A helical minibinder against an archaeal HEPN domain

A tyrosine at the end of a helix, with a second tyrosine next to it, marks this site on an archaeal HEPN domain-containing protein. The rest of the surface is rich in arginine and lysine and includes a histidine and a phenylalanine. Every structure and outcome here is computed, and none has been measured experimentally.

The target: MIDIMDWSECEIKFIKRVEIDPSRIQFLVRASELRIKNLAEKKTTKENVSFVIEGFYEAIKELLSALLLKNGLRSKNHQCLISFFYKTYPKYEKEAYLIGRMSYLRNRLNYYGDLIEFEFYEKNKEEFNNIINLLKKLISN

The starting binder: QTEEEIERLMDAFEQVFQNADDYLEDALEEVRYLISKIKKHGDDDGDYDDDDDGDDSDEYEAILAYLEELEELLEAFKAFFREFFRAIKRALQ

A model of the two together, with the target as the first chain:
Amino acid sequence: MIDIMDWSECEIKFIKRVEIDPSRIQFLVRASELRIKNLAEKKTTKENVSFVIEGFYEAIKELLSALLLKNGLRSKNHQCLISFFYKTYPKYEKEAYLIGRMSYLRNRLNYYGDLIEFEFYEKNKEEFNNIINLLKKLISN
Amino acid sequence: QTEEEIERLMDAFEQVFQNADDYLEDALEEVRYLISKIKKHGDDDGDYDDDDDGDDSDEYEAILAYLEELEELLEAFKAFFREFFRAIKRALQ
């Protein structure tokens, strides 16, 4: 099971309070949308699925950053983005764990060269888009 | 036992590199946001009849070019850093 970092540790060690910047929030949302648009322009195959998963994770990370910024926060540790979401929206626990799994797999890819299995993409691809739409809705509220 | 100690050191090593990677990602975000603001400033100025702004356009183009070079440099360094970590990992195990 993926361990989500404890929020109290995040808040003490990695979280900074910042002035809310609506232009930066809009930039992050737009950047995420452009990533997703670019991913949709290509068919997903066994050969490129690791890139596709990384792209989805990067888009989700941008949206999580925007969500923190809406709350006047920035994080030096990207695991704390997931921790904030998990703590703040407990009814979306399954989504938080999937994001954590994507983070783990992306790190395995980047630091060990471990390719991500196509089956993981096929099983979860609809949920990736559901999470992106959910995060955009939470940011807009 | 020695194998367990190596594994613990590799996990700690991975965490340090993960933190460094996060800092590079944050720097890239800052650079990309600055690029976005400069492009938006140039696109969103509604009154271009004022010739007093002519030299400002050249300054913005120079700053944009510098930031785009910095973005490319940071991307290359991030890629190098990840390859360096993989090389260390292979050398140890």
């Amino acid at each position: 099971m993926i361990d989500i970092m404890d929020w109290s540790e995040c808040e003490i060690k990695f979280i900074k309070r910042v002035e809310i910047d609506p232009s930066r929030i809009q930039f992050l949302v737009r950047a995420s949308e452009l990533r997703i648009k670019n991913l949709a322009e290509k068919k997903t195959t066994k050969e490129n699925v690791s890139f596709v998963i990384e792209g989805f994770y990067e888009a989700i990370k941008e949206l999580l950053s925007a969500l923190l910024l809406k709350n006047g926060l920035r994080s030096k540790n990207h695991q704390c983005l997931i921790s904030f979401f998990y703590k703040t929206y407990p009814k979306y626990e399954k989504e938080a764990y999937l994001i954590g799994r994507m983070s783990y797999l992306r790190n395995r890819l980047n630091y060990y060269g471990d390719l991500i299995e196509f089956e993981f993409y096929e099983k979860n691809k609809e949920e990736f888009n559901n999470i992106i739409n959910l995060l955009k809705k939470l940011i807009s509220n | 036992q020695t194998e367990e100690e190596i594994e613990r050191l590799m996990d700690a090593f991975e965490q340090v590199f993960q933190n460094a990677d996060d800092y590079l990602e944050d720097a890239l975000e800052e650079v990309r946001y600055l690029i976005s603001k400069i492009k938006k400033h140039g696109d969103d100025d509604g009154d271009y009849d004022d010739d007093d702004d002519g030299d400002d356009s050249d300054e913005y183009e120079a700053i944009l070019a510098y930031l785009e070079e910095l973005e490319e440099l940071l991307e290359a360094f991030k890629a190098f850093f990840r390859e360096f970590f993989r090389a260390i990992k292979r050398a140890l195990q």

The binder's first helix runs from the target's Tyr111 and Tyr112, past Arg106, His78 and Arg74, to Arg24 and Phe27. Its second helix meets the tyrosines and Asn110. Each mutant is made from, and compared with, the working design, the best so far.

We begin with F85I, in the second helix, where the phenylalanine rests against the target's Tyr111. The mutation is predicted to be harmless and is not kept. Isoleucine touches the same ring, so an aliphatic side chain seems to suffice.

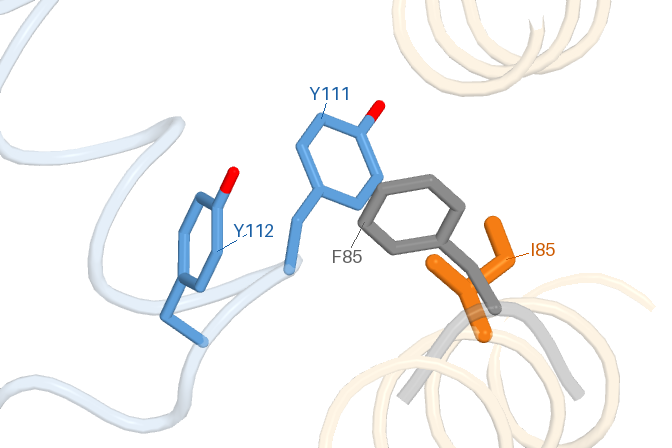
F85I beside the target's Tyr111 and Tyr112, with the old side chain gray, the new one orange and target residues blue. Only one of the repeated predictions is pictured each time, with dashes for its possible hydrogen bonds; the discussion ignores those that don't recur across predictions.

D22F and S36F both alter the first helix, where Asp22 hydrogen bonds to the target's His78 and Ser36 touches its Phe27. Predicted binding is improved, and this becomes the working design. Phe22 lies along the target's Lys76, Asn77 and His78, while Phe36 covers its Gln26, Phe27 and Arg30. The binder's Asp26 also gains a salt bridge to Arg74. The larger rings probably bury more surface, though neither is tested alone.

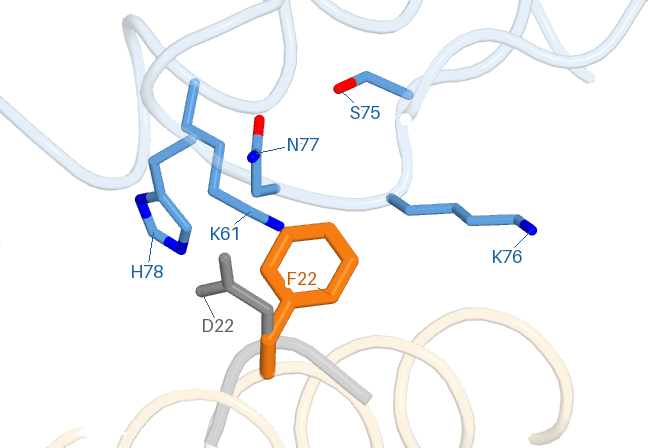
D22F with the target's Lys76, Asn77 and His78.

E14Q and D26N neutralize the binder's Glu14, which hydrogen bonds to and leans on Tyr112, and Asp26, the partner of Arg74. This mutant is predicted to bind worse. Gln14 keeps the tyrosine contacts, but Asn26 finds no steady partner, making the lost salt bridge the likelier cause.

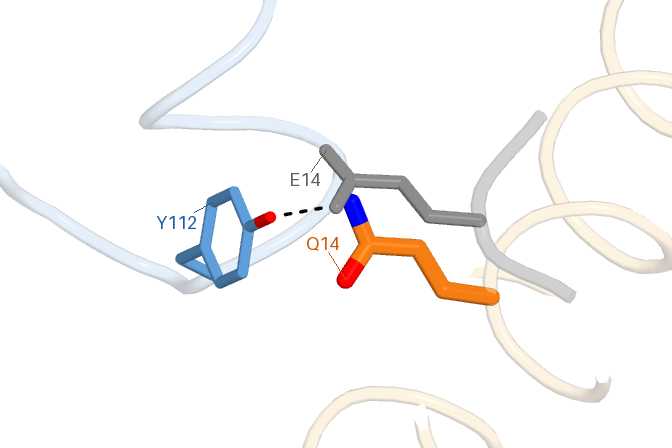
E14Q next to the target's Tyr112.

Q18N shortens a side chain lying on the target's Tyr111, and E30F replaces an acid paired with its Arg24 and Arg74. Together they are predicted to destabilize the complex. Asn18 adds a hydrogen bond to Tyr111, whereas Phe30 merely touches Arg24, and the binder's Glu29 loses its bridge to that arginine too. Poorer charge pairing could explain the result.

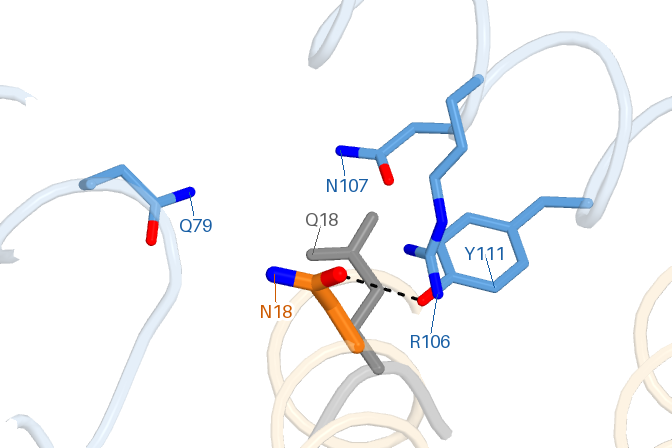
Q18N with the target's Arg106, Asn107 and Tyr111.

D26Q and E29W exchange the binder's Asp26, bridged to Arg74, and Glu29, bridged to Arg24. Predicted binding is greatly reduced, and the binder cannot be placed reliably. With no contacts to read, I can only suspect the lost charges, the bulk of tryptophan, or both.

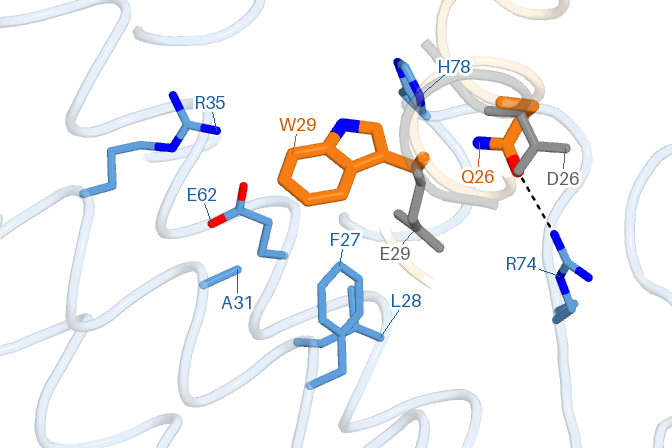
E29W and D26Q, with target residues including Phe27, Leu28, Arg74 and His78.

In Q18M with E25H, the outgoing glutamine sits on the target's Tyr111, and the glutamate bonds to its His78 and Arg106 while lying near the like-charged Glu58. The pair is predicted to be harmful. Met18 still covers Tyr111, but His25 only rests on His78, and the binder's Asp21 also lets go of Arg106. Leaving that arginine unpaired may outweigh any relief of repulsion.

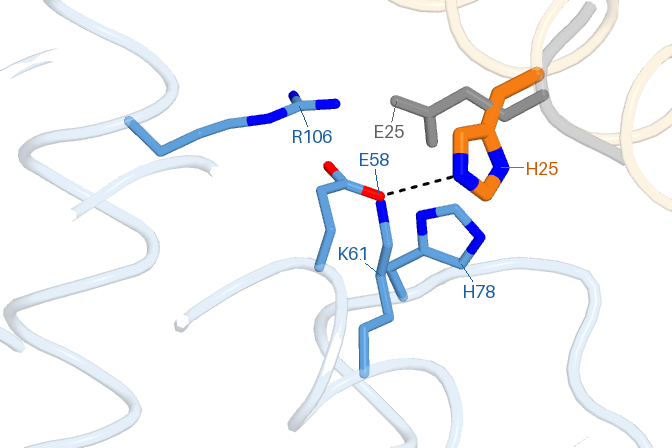
E25H among the target's Glu58, Lys61, His78 and Arg106.

R86Q changes a second-helix arginine that hydrogen bonds to the target's backbone at Leu109 and Asn110. Predicted binding is unchanged, so arginine stays. Glutamine makes the same bonds and touches both tyrosines, suggesting that the charge is dispensable.

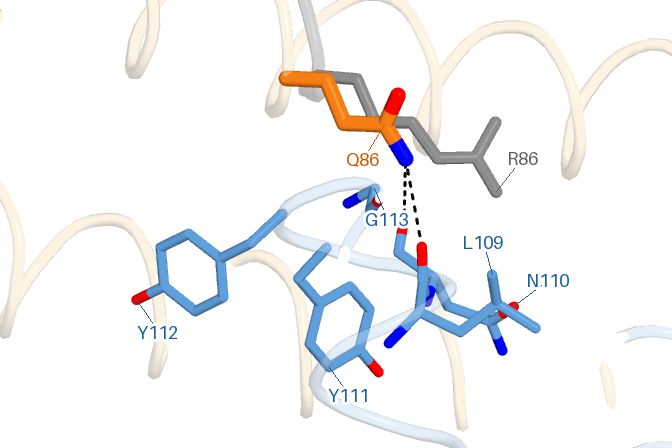
R86Q against the target's stretch from Leu109 to Gly113.

E14M and Y33Q act far apart on the first helix. Glu14 hydrogen bonds to the target's Tyr112, while Tyr33 nestles against its Ser23, Arg24 and Phe27 and hydrogen bonds to its Asp21 and the Arg24 backbone. The mutant is predicted to bind far worse. No dependable binding mode emerges. Losing so well-connected a ring is a plausible cause, but the methionine may share the blame.

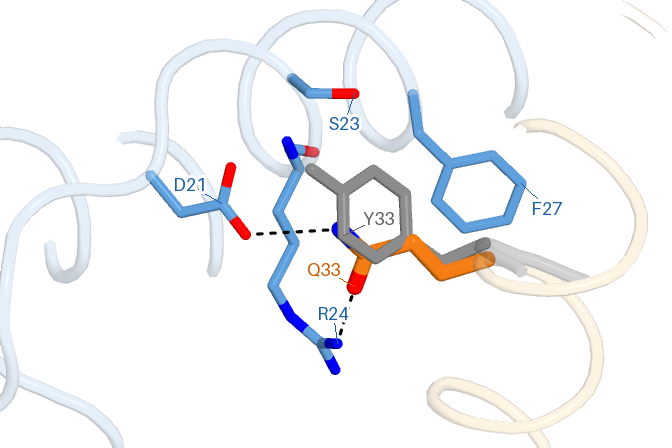
Y33Q with the target's Asp21, Ser23, Arg24 and Phe27.

E30D shortens the acid that bridges the target's Arg24 and Arg74. It is predicted to be harmless, and glutamate is retained. Aspartate reaches both arginines, so exact length appears unimportant.

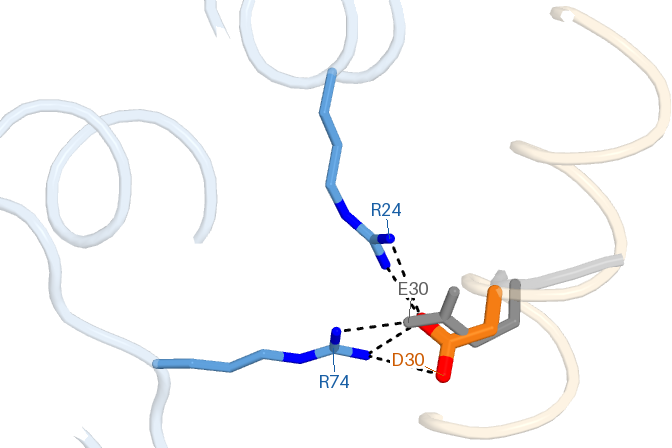
E30D with the target's Arg24 and Arg74.

K89V replaces a second-helix lysine lying against the target's Tyr112. The mutation is predicted to stabilize the complex and joins the working design. Valine touches the same ring, so the contacts alone do not explain the gain. Perhaps a nonpolar side chain suits the tyrosine better than a flexible, charged one.

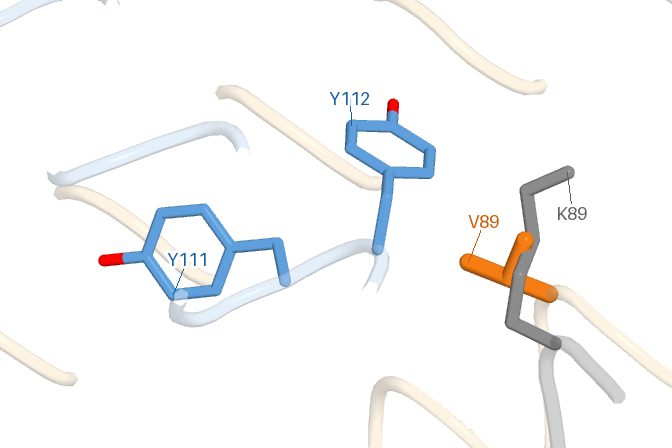
K89V near the target's Tyr111 and Tyr112.

R32E and R82Q remove positive charge from both helices. The binder's Arg32 touches Phe27 close to the target's Arg35, and its Arg82 pairs with Glu54 and hydrogen bonds to Asn110. Predicted binding stays about level, and neither is adopted. Glu32 still touches Phe27 and Gln82 still touches Asn110. Reduced repulsion may offset the lost bonds, or neither may matter much.

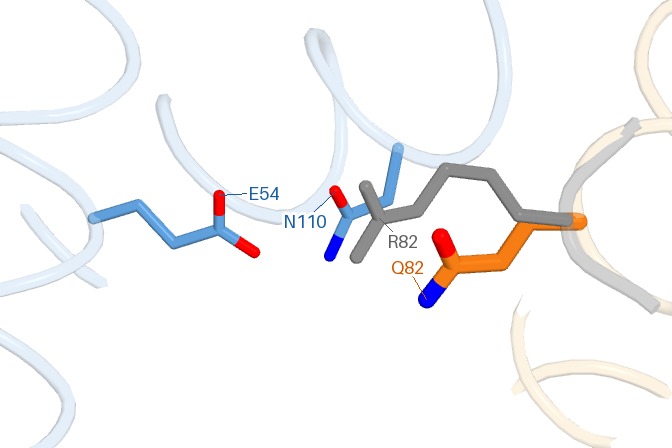
R82Q with the target's Glu54 and Asn110.

E25H is now combined with R86Y. Glu25 here bonds to the target's Lys61, Arg106 and His78, and Arg86 to its backbone at Leu109 and Asn110. The combination is predicted to be very harmful. His25 again just leans on His78, and Tyr86 keeps the bond to Leu109 but not to Asn110. Both His25 mutants fare poorly, which points to the missing carboxylate, although the tyrosine may add to the damage.

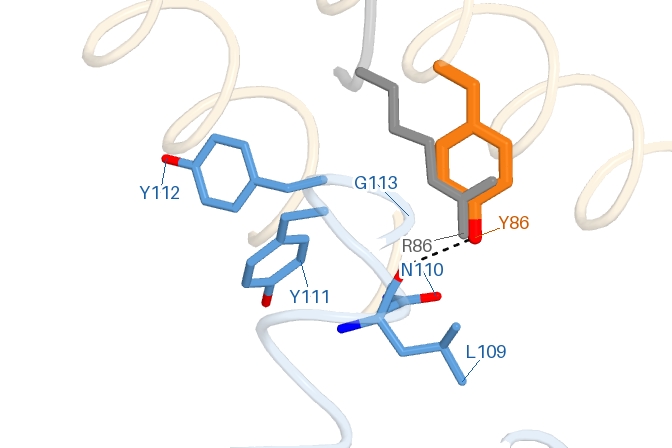
R86Y along the target's Leu109, Asn110 and Gly113.

V89L enlarges the valine resting on the target's Tyr112. The change is predicted to be neutral, and valine remains. Leucine also reaches Tyr111 without evident benefit, consistent with nonpolar character mattering more than size.

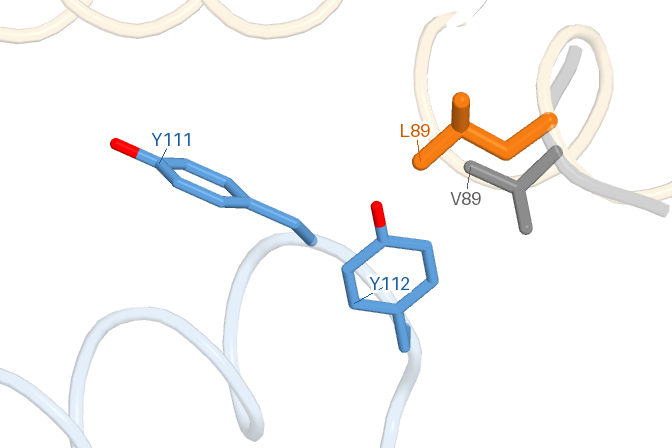
V89L beside the target's Tyr111 and Tyr112.

D21E lengthens the binder's Asp21, which bonds to Arg106 and Tyr111, while R82F replaces the arginine bonded to the target's Glu54 and Asn110. The pair is predicted to be helpful, and both enter the working design. Glu21 preserves the salt bridge and hydrogen bond, Phe82 lies against Asn110 and Tyr111, and the binder's backbone at Phe17 and Gln18 now hydrogen bonds to Tyr111. Closer enclosure of that tyrosine is a reasonable explanation, but the credit cannot be divided.

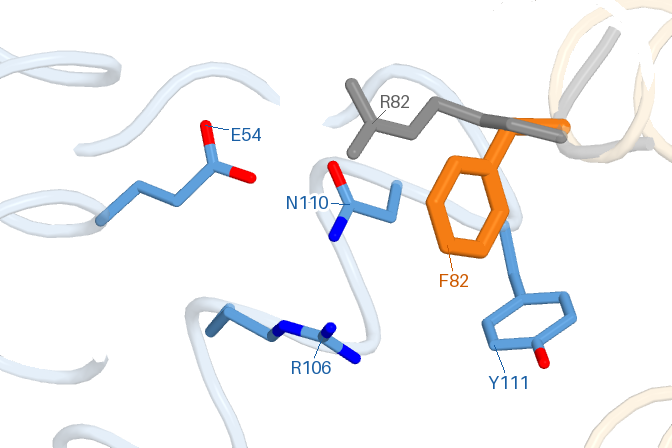
R82F with the target's Glu54, Arg106, Asn110 and Tyr111.

Q18I swaps a glutamine that lies on the target's Tyr111 and bonds to it through the backbone. Predicted binding is essentially unchanged, so Gln18 stays. Isoleucine keeps the packing without the hydrogen bond, which therefore seems to contribute little.

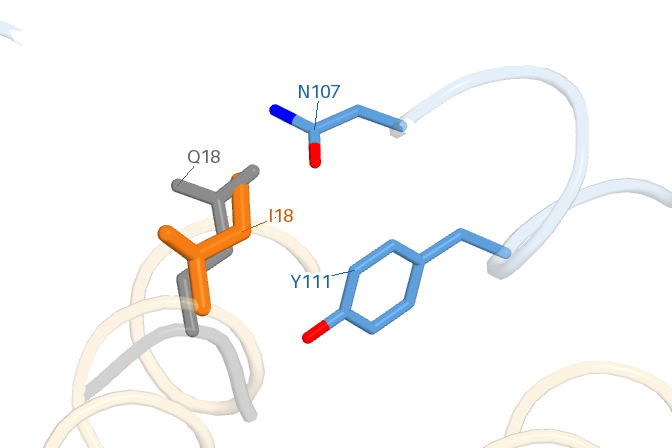
Q18I near the target's Asn107 and Tyr111.

F22D restores aspartate where the ring now touches the target's Ser75 and Lys76, and E30N neutralizes the acid paired with its Arg24 and Arg74. The mutations are predicted to be harmless together and are not carried forward. Asp22 touches Lys76, and Asn30 hydrogen bonds to Arg24. This hints that Phe36 mattered more than Phe22 earlier, and that a polar residue can stand in for the acid at position 30, unless the two effects cancel.

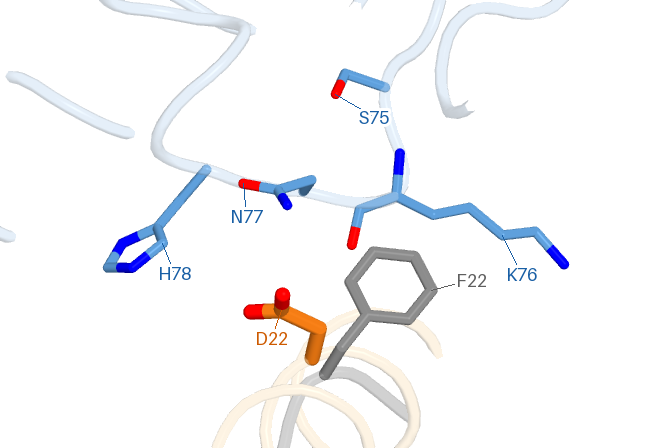
F22D along the target's Ser75, Lys76, Asn77 and His78.

The best design carries D21E, D22F, S36F, R82F and K89V. It is predicted to bind far better than the start, with a confidently modelled interface.

Its sequence: QTEEEIERLMDAFEQVFQNAEFYLEDALEEVRYLIFKIKKHGDDDGDYDDDDDGDDSDEYEAILAYLEELEELLEAFKAFFFEFFRAIVRALQ

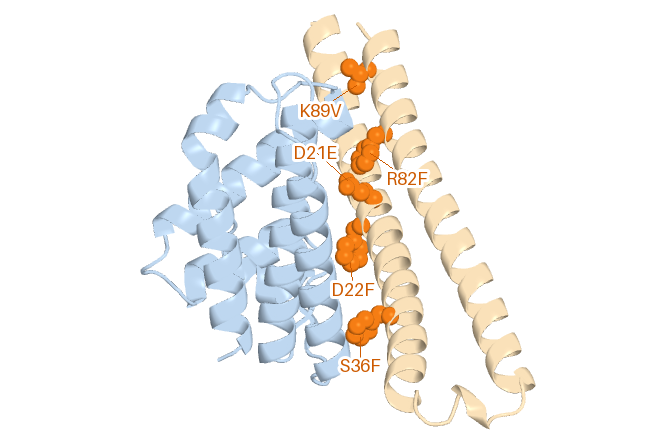
The final complex, with the target pale blue, the binder pale orange and side chains that differ from the start as orange spheres.

The predictions favor a binder with nonpolar patches at both ends of the interface and acids between them. Around the target's Tyr111 and Tyr112, they favor phenylalanine at binder position 82, valine or leucine at 89, phenylalanine or isoleucine at 85, and arginine or glutamine at 86 to bond with the target's backbone. At the other end, the binder's Tyr33 and Phe36 cover the target's Phe27. In the middle, acids at 21 and 25 meet Arg106, with Glu25 also reaching Lys61, and acids at 26, 29 and 30 meet Arg24 and Arg74. Positions 18, 22 and 32 look more forgiving.

The changes to avoid, all inferred from paired mutations, are histidine at 25, loss of the acids at 26 and 29, a bulky ring at 30, and loss of the tyrosine at 33.